Nanobody substitutions against a Bacteroidota PilT domain protein

This site on a PilT domain protein from Bacteroidota mixes nonpolar side chains with acidic residues and exposed backbone, spread mostly over helices and loops. A binder has to cover the nonpolar surface while supplying partners for any polar groups it shields from water. All structures and binding effects here are computed, and none is measured.

Target sequence: MEILIDTQILIWFQLNHPNLGKTASELIIDPNNTIYVSDISLYEIAIKKTIGKLADFDVDIQDIITIGQDDGFNFITLDHDAITTYTDVPFHEWHRDPFDRLIIAIAKSNNLTLLSADEKFELYKDYVRLIRI

Starting nanobody: EVQLVESGGGLVQPGGSLTLSCAASGFTGSFRYMAWYRQAPGKKRELVAGVFIGGGTNYMDSVKGRFTISRDNAKNSVYLQMNSLRAEDTAVYYCAATRFGHRSLEPEYWGQGTLVTVSS

The two are predicted to dock like this:
């Protein structure tokens, strides 16, 4: 399965956070699955570190990229196809977060299944394949 | 250069106790996961116990209730309290650590090992 994990899933996976749950952890570890991480998630982590909201996740962003690439994470850059696809993402008045909407566009343009814990992503279940935890 | 240095190994009688310590140097960040492995003569190296930065632990079945792993994140150190030691616990014990970013928990860094001998 081709899976794009969102920022919170990546952080919970690295911390072994109990909110991730065994099922999501097993999906990420399974070598039959291809696991993608978007550069948008790396940017969100950089923002959160800058404003002091990731105290327990004390890691250099460059190390996340380098180590992750070497150990089976596939990083997706923001390309023109994803940006173009953003304009097709259904508009919902109660979900305007540009980073969340861009992650959905990346999943759609790359034909990936999105793994997330965010309840608001249910709004997009008819647009992108979603595994919600 | 990251180095893991074990201490606390030695000779102990059956039923005795030992505390193993491992300190990391050459790394100012945090390890996602720190662990103790052991290797008895003629056997494969096996995971004994591990601990995540957030405190979650795992143990091999034969040491549950006898061994306790803990870590001090400020010192980048990991400890193994070994109680009720048995002859089958005789092995070289290795400290191991894994940084954030990995998809797996396979050890990234290894110590040199400390010998634990349980004998009358």
């Amino acid at each position: 399965m081709e899976i794009l994990i969102d920022t919170q899933i990546l952080i919970w996976f690295q911390l072994n956070h109990p909110n991730l749950g065994k099922t999501a952890s097993e999906l990420i570890i399974d070598p039959n699955n291809t696991i993608y991480v978007s550069d948008i998630s790396l940017y969100e982590i950089a923002i959160k570190k800058t404003i002091g909201k990731l105290a327990d996740f004390d890691v250099d962003i460059q190390d996340i990229i380098t180590i992750g690439q070497d150990d089976g994470f596939n990083f997706i850059t923001l390309d023109h196809d994803a940006i173009t696809t953003y304009t097709d993402v259904p508009f919902h008045e109660w979900h305007r977060d540009p980073f969340d909407r861009l992650i959905i566009a990346i999943a759609k343009s790359n034909n990936l299944t999105l793994l997330s814990a965010d309840e608001k992503f249910e709004l997009y279940k008819d647009y992108v394949r979603l595994i919600r935890i | 250069e990251v180095q893991l240095v074990e201490s606390g190994g030695g000779l102990v009688q059956p039923g005795g106790s030992l505390t193993l310590s491992c300190a990391a140097s050459g790394f100012t960040g945090s390890f996602r996961y720190m662990a103790w492995y052991r290797q008895a003569p003629g056997k494969k190296r096996e995971l004994v116990a591990g601990v995540f930065i957030g405190g979650g632990t795992n143990y091999m079945d034969s040491v549950k209730g006898r061994f306790t792993i803990s870590r001090d994140n400020a010192k980048n150190s990991v400890y193994l309290q070994m109680n009720s030691l048995r002859a089958e616990d005789t092995a070289v014990y290795y400290c191991a650590a894994t940084r954030f970013g990995h998809r797996s928990l396979e050890p990234e860094y290894w110590g040199q090992g400390t010998l634990v001998t349980v004998s009358s």

Numbering runs sequentially along each chain, not by an antibody scheme. Every substitution is in the nanobody, and each step is compared with the working design, the best variant so far.

Step 1. R32L+F100H replaces Arg32 in CDR1, which hydrogen-bonds to the backbone of target Phe13 and Gln14, and Phe100 in CDR3, which rests against target Gln14, Leu15, Phe57 and Val59. The variant is annotated as strongly affinity-lowering in the prediction. No reliable complex emerges, and either lost hydrogen bonds or a more polar ring could be responsible.

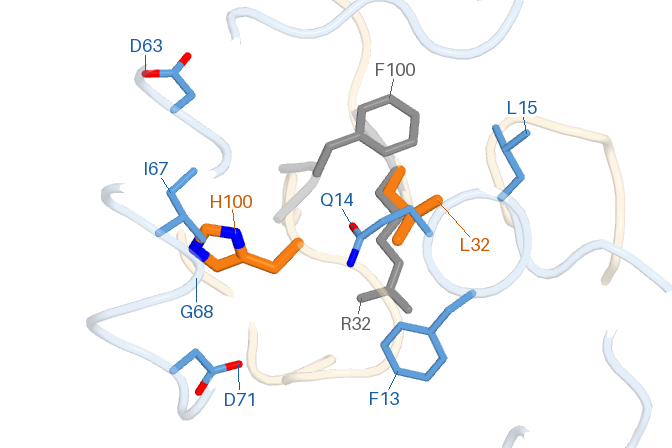
R32L+F100H overlaid on the earlier pose near target Phe13, Gln14 and Leu15, with old side chains gray, new ones orange and target residues blue. Only one of the repeated predictions is pictured each time, with dashes for its possible hydrogen bonds; the text follows the consensus of the predictions, so the two can differ.

Step 2. F100L+R103L changes Phe100 and, also in CDR3, Arg103, which hydrogen-bonds to the backbone of target Ile28, Asp30, Asn33 and Gly72. The pair severely impairs predicted binding. Its placement is unresolved; leucine cannot supply arginine's side-chain bonds, but this step does not separate the substitutions.

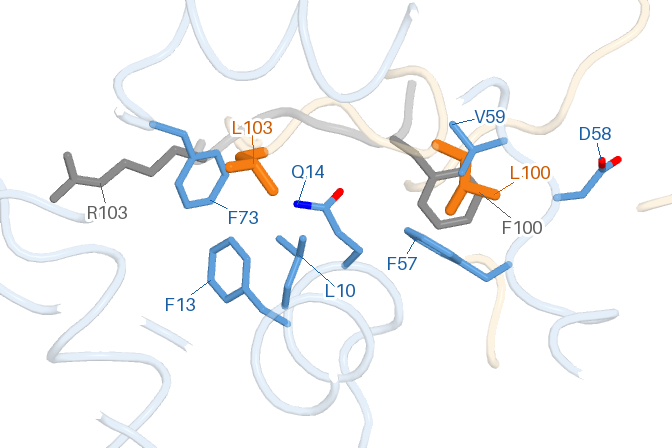
F100L+R103L overlaid on the earlier pose near target Phe57, Val59 and Phe73.

Step 3. F52S+H102N alters Phe52 in CDR2, which touches target Asn16, and His102 in CDR3, which lies against target Ile67 and hydrogen-bonds to Asp71. If tested, it should come out far behind the working design. No dependable pose results, perhaps because both smaller residues offer less packing surface.

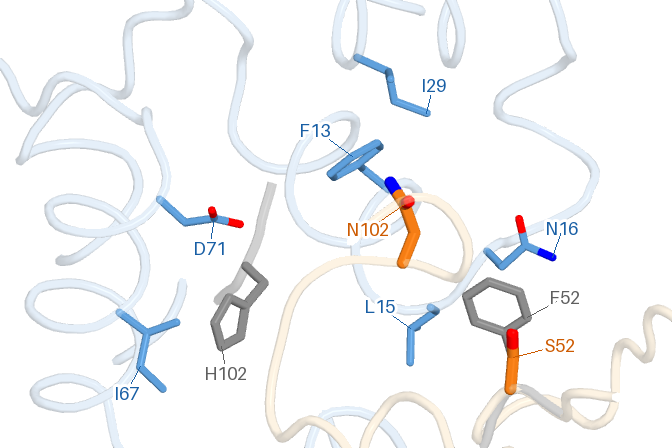
F52S+H102N overlaid on the earlier pose near target Asn16, Ile67 and Asp71.

Step 4. F52Y+G101T adds a hydroxyl to the ring beside target Asn16 and a side chain to Gly101 in CDR3, whose backbone bonds to target Gln14. The prediction marks it as sharply affinity-lowering. Its contacts are uncertain. Threonine may crowd the loop, though tyrosine could also contribute.

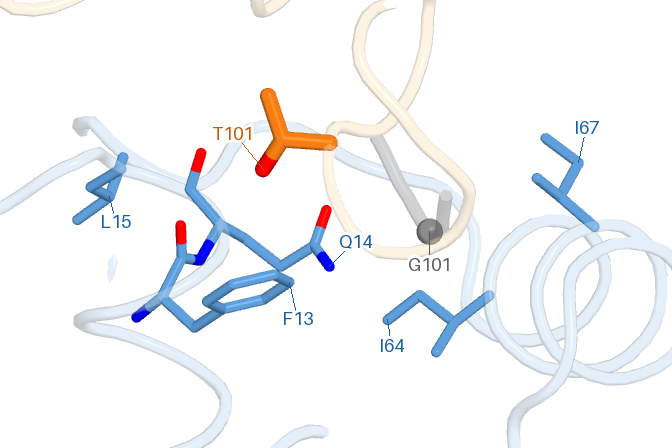
G101T overlaid on the earlier pose near target Phe13, Gln14 and Ile67.

Step 5. I53L+F100L changes Ile53 in CDR2, which grazes target Leu15 and Asp56, and Phe100 on the target's Phe57 and Val59 patch. The pair is worth a look, because it improves predicted binding, and it becomes the working design. Leu100 keeps target Gln14, Phe57 and Val59 but leaves Leu15, against which Leu53 now settles. Binder Ser30 also gains hydrogen bonds to the backbone of target Asp58. The benefit may come from this redistributed contact, and the tolerance of Leu100 points to R103L as the problem in step 2.

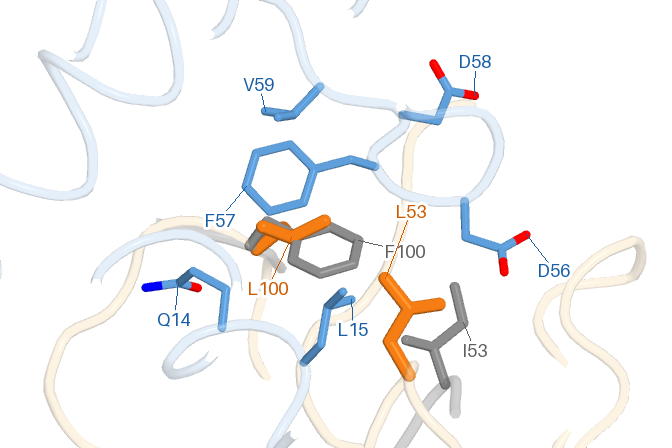
I53L+F100L with target Gln14, Leu15, Phe57 and Val59.

Step 6. F52W+L100Y enlarges both Phe52, beside target Asn16, and Leu100, against target Gln14, Phe57 and Val59. In a test it should fall far behind the working design. The model cannot place it reliably, and either larger ring might overfill its space.

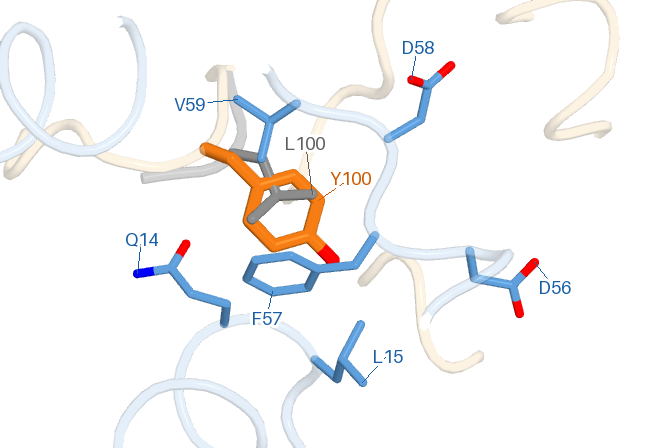
L100Y overlaid on the earlier pose near target Gln14, Phe57 and Val59.

Step 7. L100V alone shortens the side chain on that same patch. The variant is annotated as strongly lowering computed affinity. No clear pose remains. Valine is still nonpolar, so the loss suggests that reach and branching matter here too.

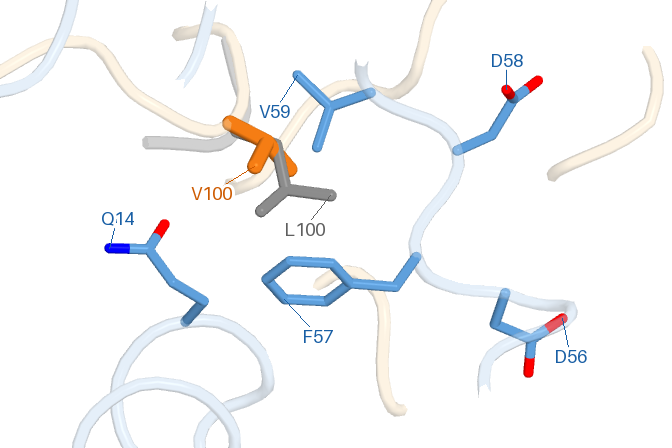
L100V overlaid on the earlier pose near target Gln14, Phe57 and Val59.

Step 8. L53I+H102R restores isoleucine beside target Leu15 and replaces the histidine touching target Ile67 and Asp71. The pair improves modelled binding and is carried forward. Arg102 keeps that packing and the backbone bond to target Gln14, and forms salt bridges with target Asp70 and Asp71. Ile53 stays against Leu15, while binder Ser30 loses its hold on target Asp58. Charge pairing is the likely gain, although H102R is not isolated.

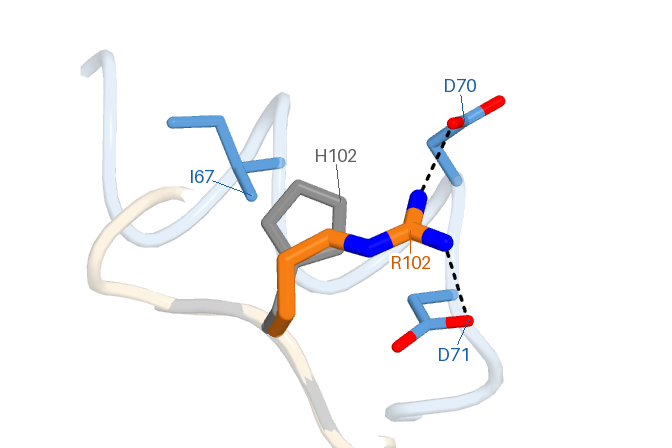
H102R with target Ile67, Asp70 and Asp71.

Step 9. F52Y+R103G modifies the ring at target Asn16 and removes the Arg103 side chain, which bonds to target backbone and lies against Ile35, Asp71 and Phe73. If tested, it should trail the working design by a wide margin. The complex is unresolved, plausibly because glycine leaves the arginine's site empty, but tyrosine's share is unknown.

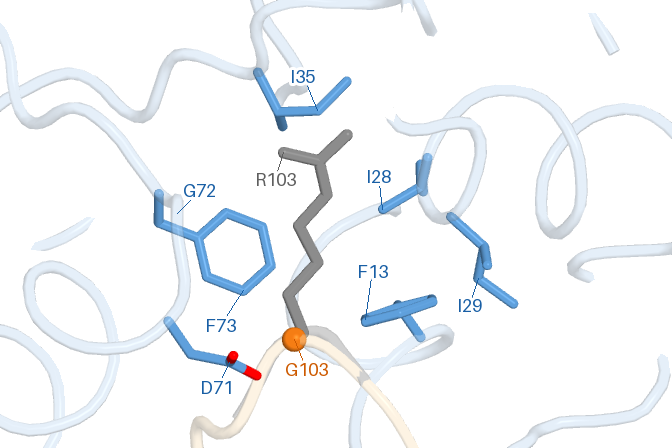
R103G overlaid on the earlier pose near target Ile28, Ile35, Asp71 and Phe73.

Step 10. L100P+R102Q replaces the leucine on target Phe57 and Val59 and the arginine paired with target Asp70 and Asp71. The variant is predicted to be strongly affinity-lowering. It has no trustworthy pose. Proline may distort CDR3, and neutral glutamine cannot form salt bridges.

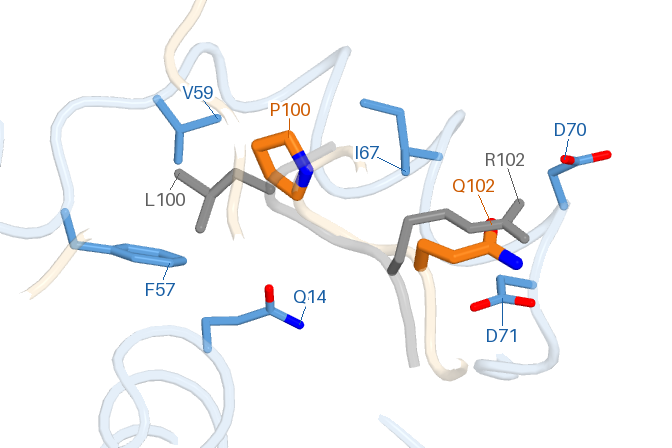
L100P+R102Q overlaid on the earlier pose near target Phe57, Val59, Asp70 and Asp71.

Step 11. G101Y+R102Q changes the glycine bonded to target Gln14, along with the arginine facing the target's aspartates. Together they greatly impair predicted binding. No contacts can be assigned, but added bulk at position 101 may compound the loss of charge.

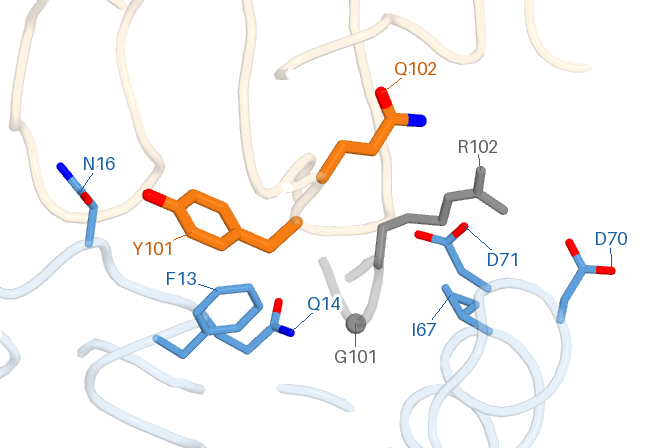
G101Y+R102Q overlaid on the earlier pose near target Gln14, Asp70 and Asp71.

Step 12. R32F exchanges the arginine that lies against target Phe13 and Gln14 and bonds to their backbone. If tested, it should come out far behind the working design. The binding geometry becomes uncertain. A phenyl ring has no hydrogen-bond donors, which suggests that packing alone is insufficient here.

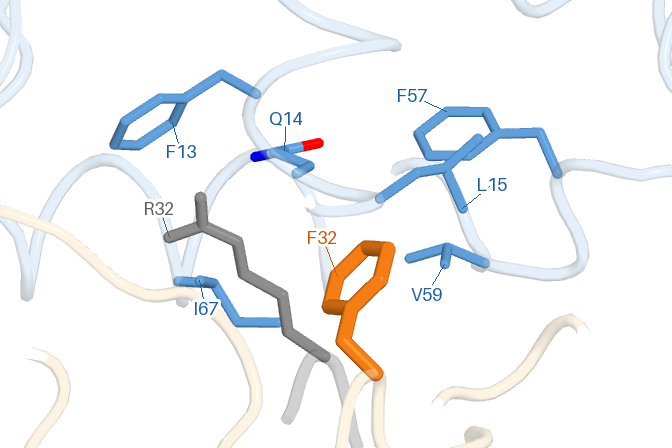
R32F with target Phe13, Gln14 and Leu15.

Step 13. R32K+G54R changes that same backbone-binding arginine and Gly54 in CDR2, which only brushes target Leu15. The prediction annotates this variant as heavily affinity-lowering. The nanobody adopts a different pose, with Lys32 just reaching target Ile67. Arg54 bonds to the backbone of target Ile28, Asp30, Asn33, Asp71 and Gly72, largely the site previously held by Arg103. That site seems to attract arginine, but filling it from CDR2 apparently sacrifices too much elsewhere.

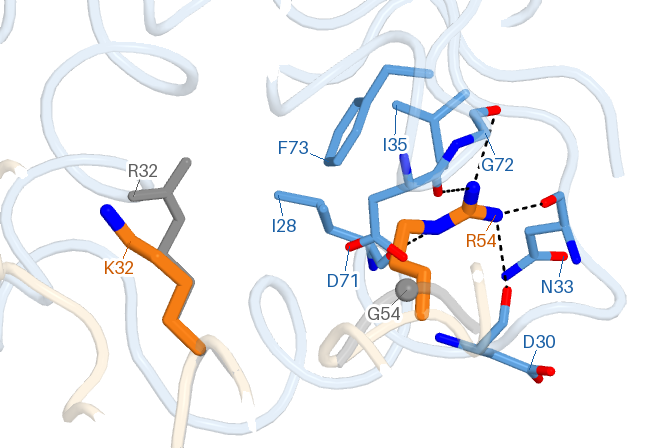
R32K+G54R, with the earlier binder overlaid on the new pose, near target Ile28, Asp30, Asn33 and Asp71.

Step 14. R103L alone replaces the arginine held among those target backbone groups, next to Ile35 and Phe73. It is informative because it severely impairs computed binding without a second substitution. No settled pose is found. Leucine offers nonpolar surface, so the missing hydrogen bonds, charge or reach probably explain the loss.

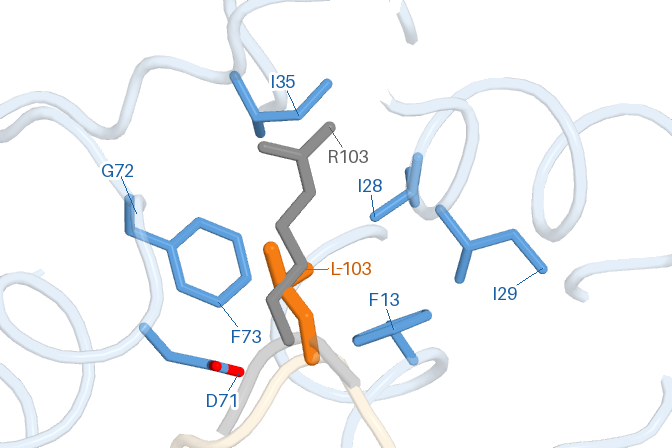
R103L with target Ile28, Ile35, Gly72 and Phe73.

Step 15. S104T adds a methyl group to Ser104 in CDR3, which in the working design bonds to target Asp71 only through its backbone. If tested, it should come out ahead, and it joins the working design. Thr104 keeps that bond, adds a side-chain hydrogen bond and presses against Asp71. Serine makes a similar bond in the starting design, so threonine may help by steadying the hydroxyl and adding packing.

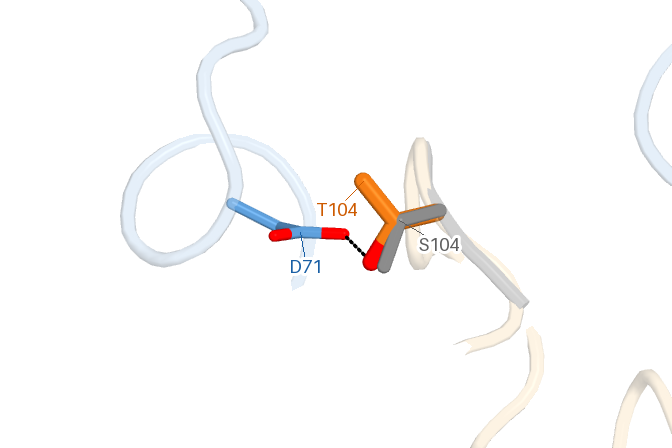
S104T with target Asp71.

Step 16. G101L+R103N enlarges the glycine at target Gln14 and shortens the arginine reaching the backbone around target Asp30 and Gly72. The variant is annotated as greatly reducing predicted affinity. Its pose is undetermined. Asparagine can donate hydrogen bonds but is probably too short, and leucine may crowd the loop.

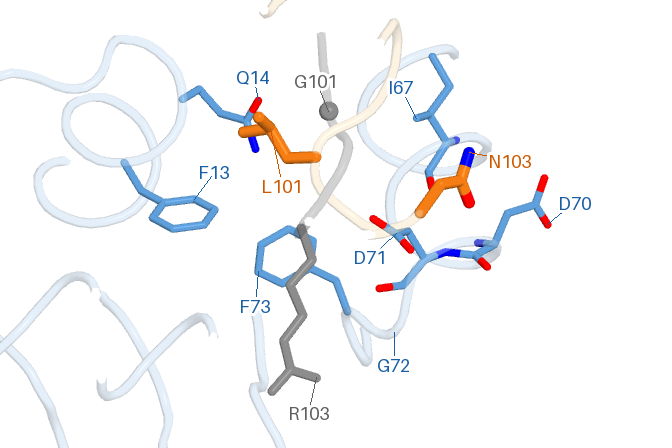
G101L+R103N overlaid on the earlier pose near target Gln14, Asp71, Gly72 and Phe73.

Step 17. R32K alone swaps the guanidinium group at the backbone of target Phe13 and Gln14 for an amine. It sharply impairs modelled binding. No reliable complex forms despite the retained charge, suggesting that arginine's length and planar array of donors are what suit this backbone.

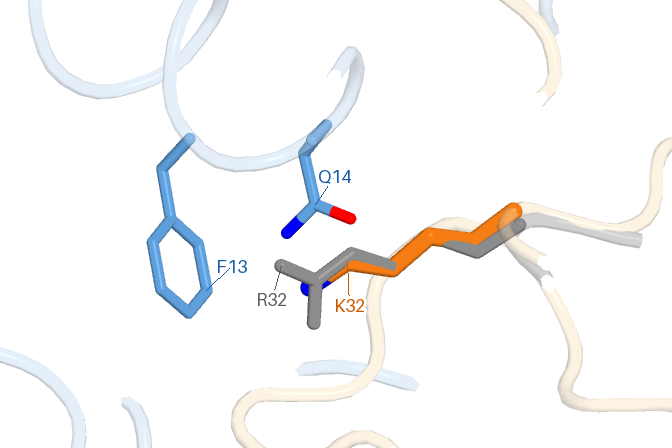
R32K with target Phe13 and Gln14.

Step 18. R99K+R102N replaces two CDR3 arginines that lean on target Ile67, with Arg102 also salt-bridged to Asp71. If tested, it should finish far behind the working design. The model gives no firm placement. Loss of the salt bridge is a plausible cause, but the effect of Lys99 cannot be separated.

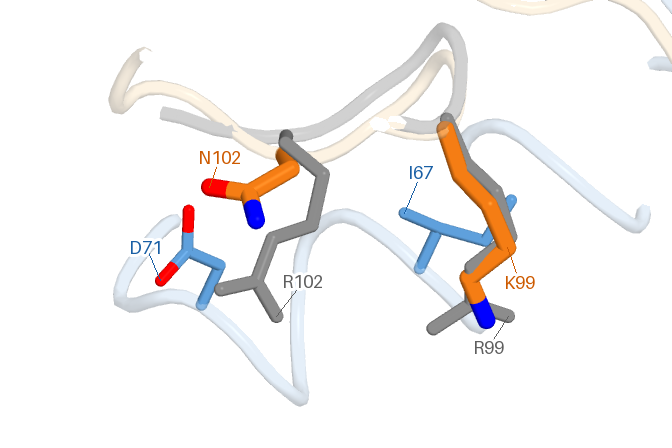
R99K+R102N overlaid on the earlier pose near target Ile67 and Asp71.

The best design overall carries F100L+H102R+S104T, with position 53 back at isoleucine. It is predicted to bind far better than the start, and its interface is modelled with moderate confidence.

Final nanobody: EVQLVESGGGLVQPGGSLTLSCAASGFTGSFRYMAWYRQAPGKKRELVAGVFIGGGTNYMDSVKGRFTISRDNAKNSVYLQMNSLRAEDTAVYYCAATRLGRRTLEPEYWGQGTLVTVSS

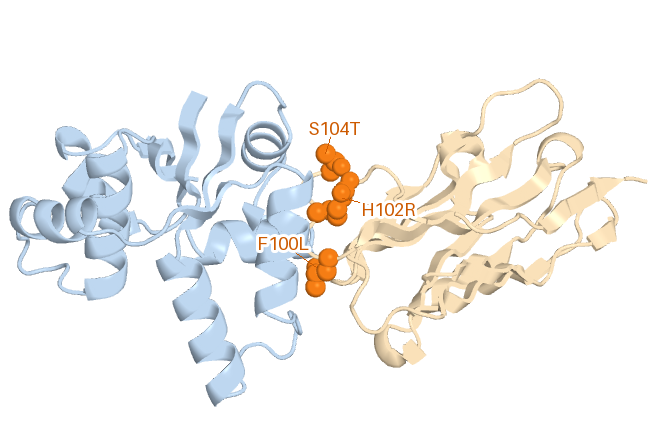
The final complex, with the target pale blue, the binder pale orange and the side chains from F100L+H102R+S104T as orange spheres.

The predictions favor arginine at binder positions 32 and 103, each hydrogen-bonding to target backbone. Position 100 is best served by a medium-sized nonpolar residue, leucine, against target Phe57 and Val59. Around target Asp71, the favored combination is a long cation at 102 and threonine at 104, while Ile53 adds packing on target Leu15.

The clearest choices to avoid are lysine or phenylalanine at 32, valine at 100 and leucine at 103, each of which greatly weakens predicted binding on its own. Keeping Phe52, Arg99 and Gly101 and avoiding arginine at 54 also looks prudent, though that evidence comes only from paired substitutions.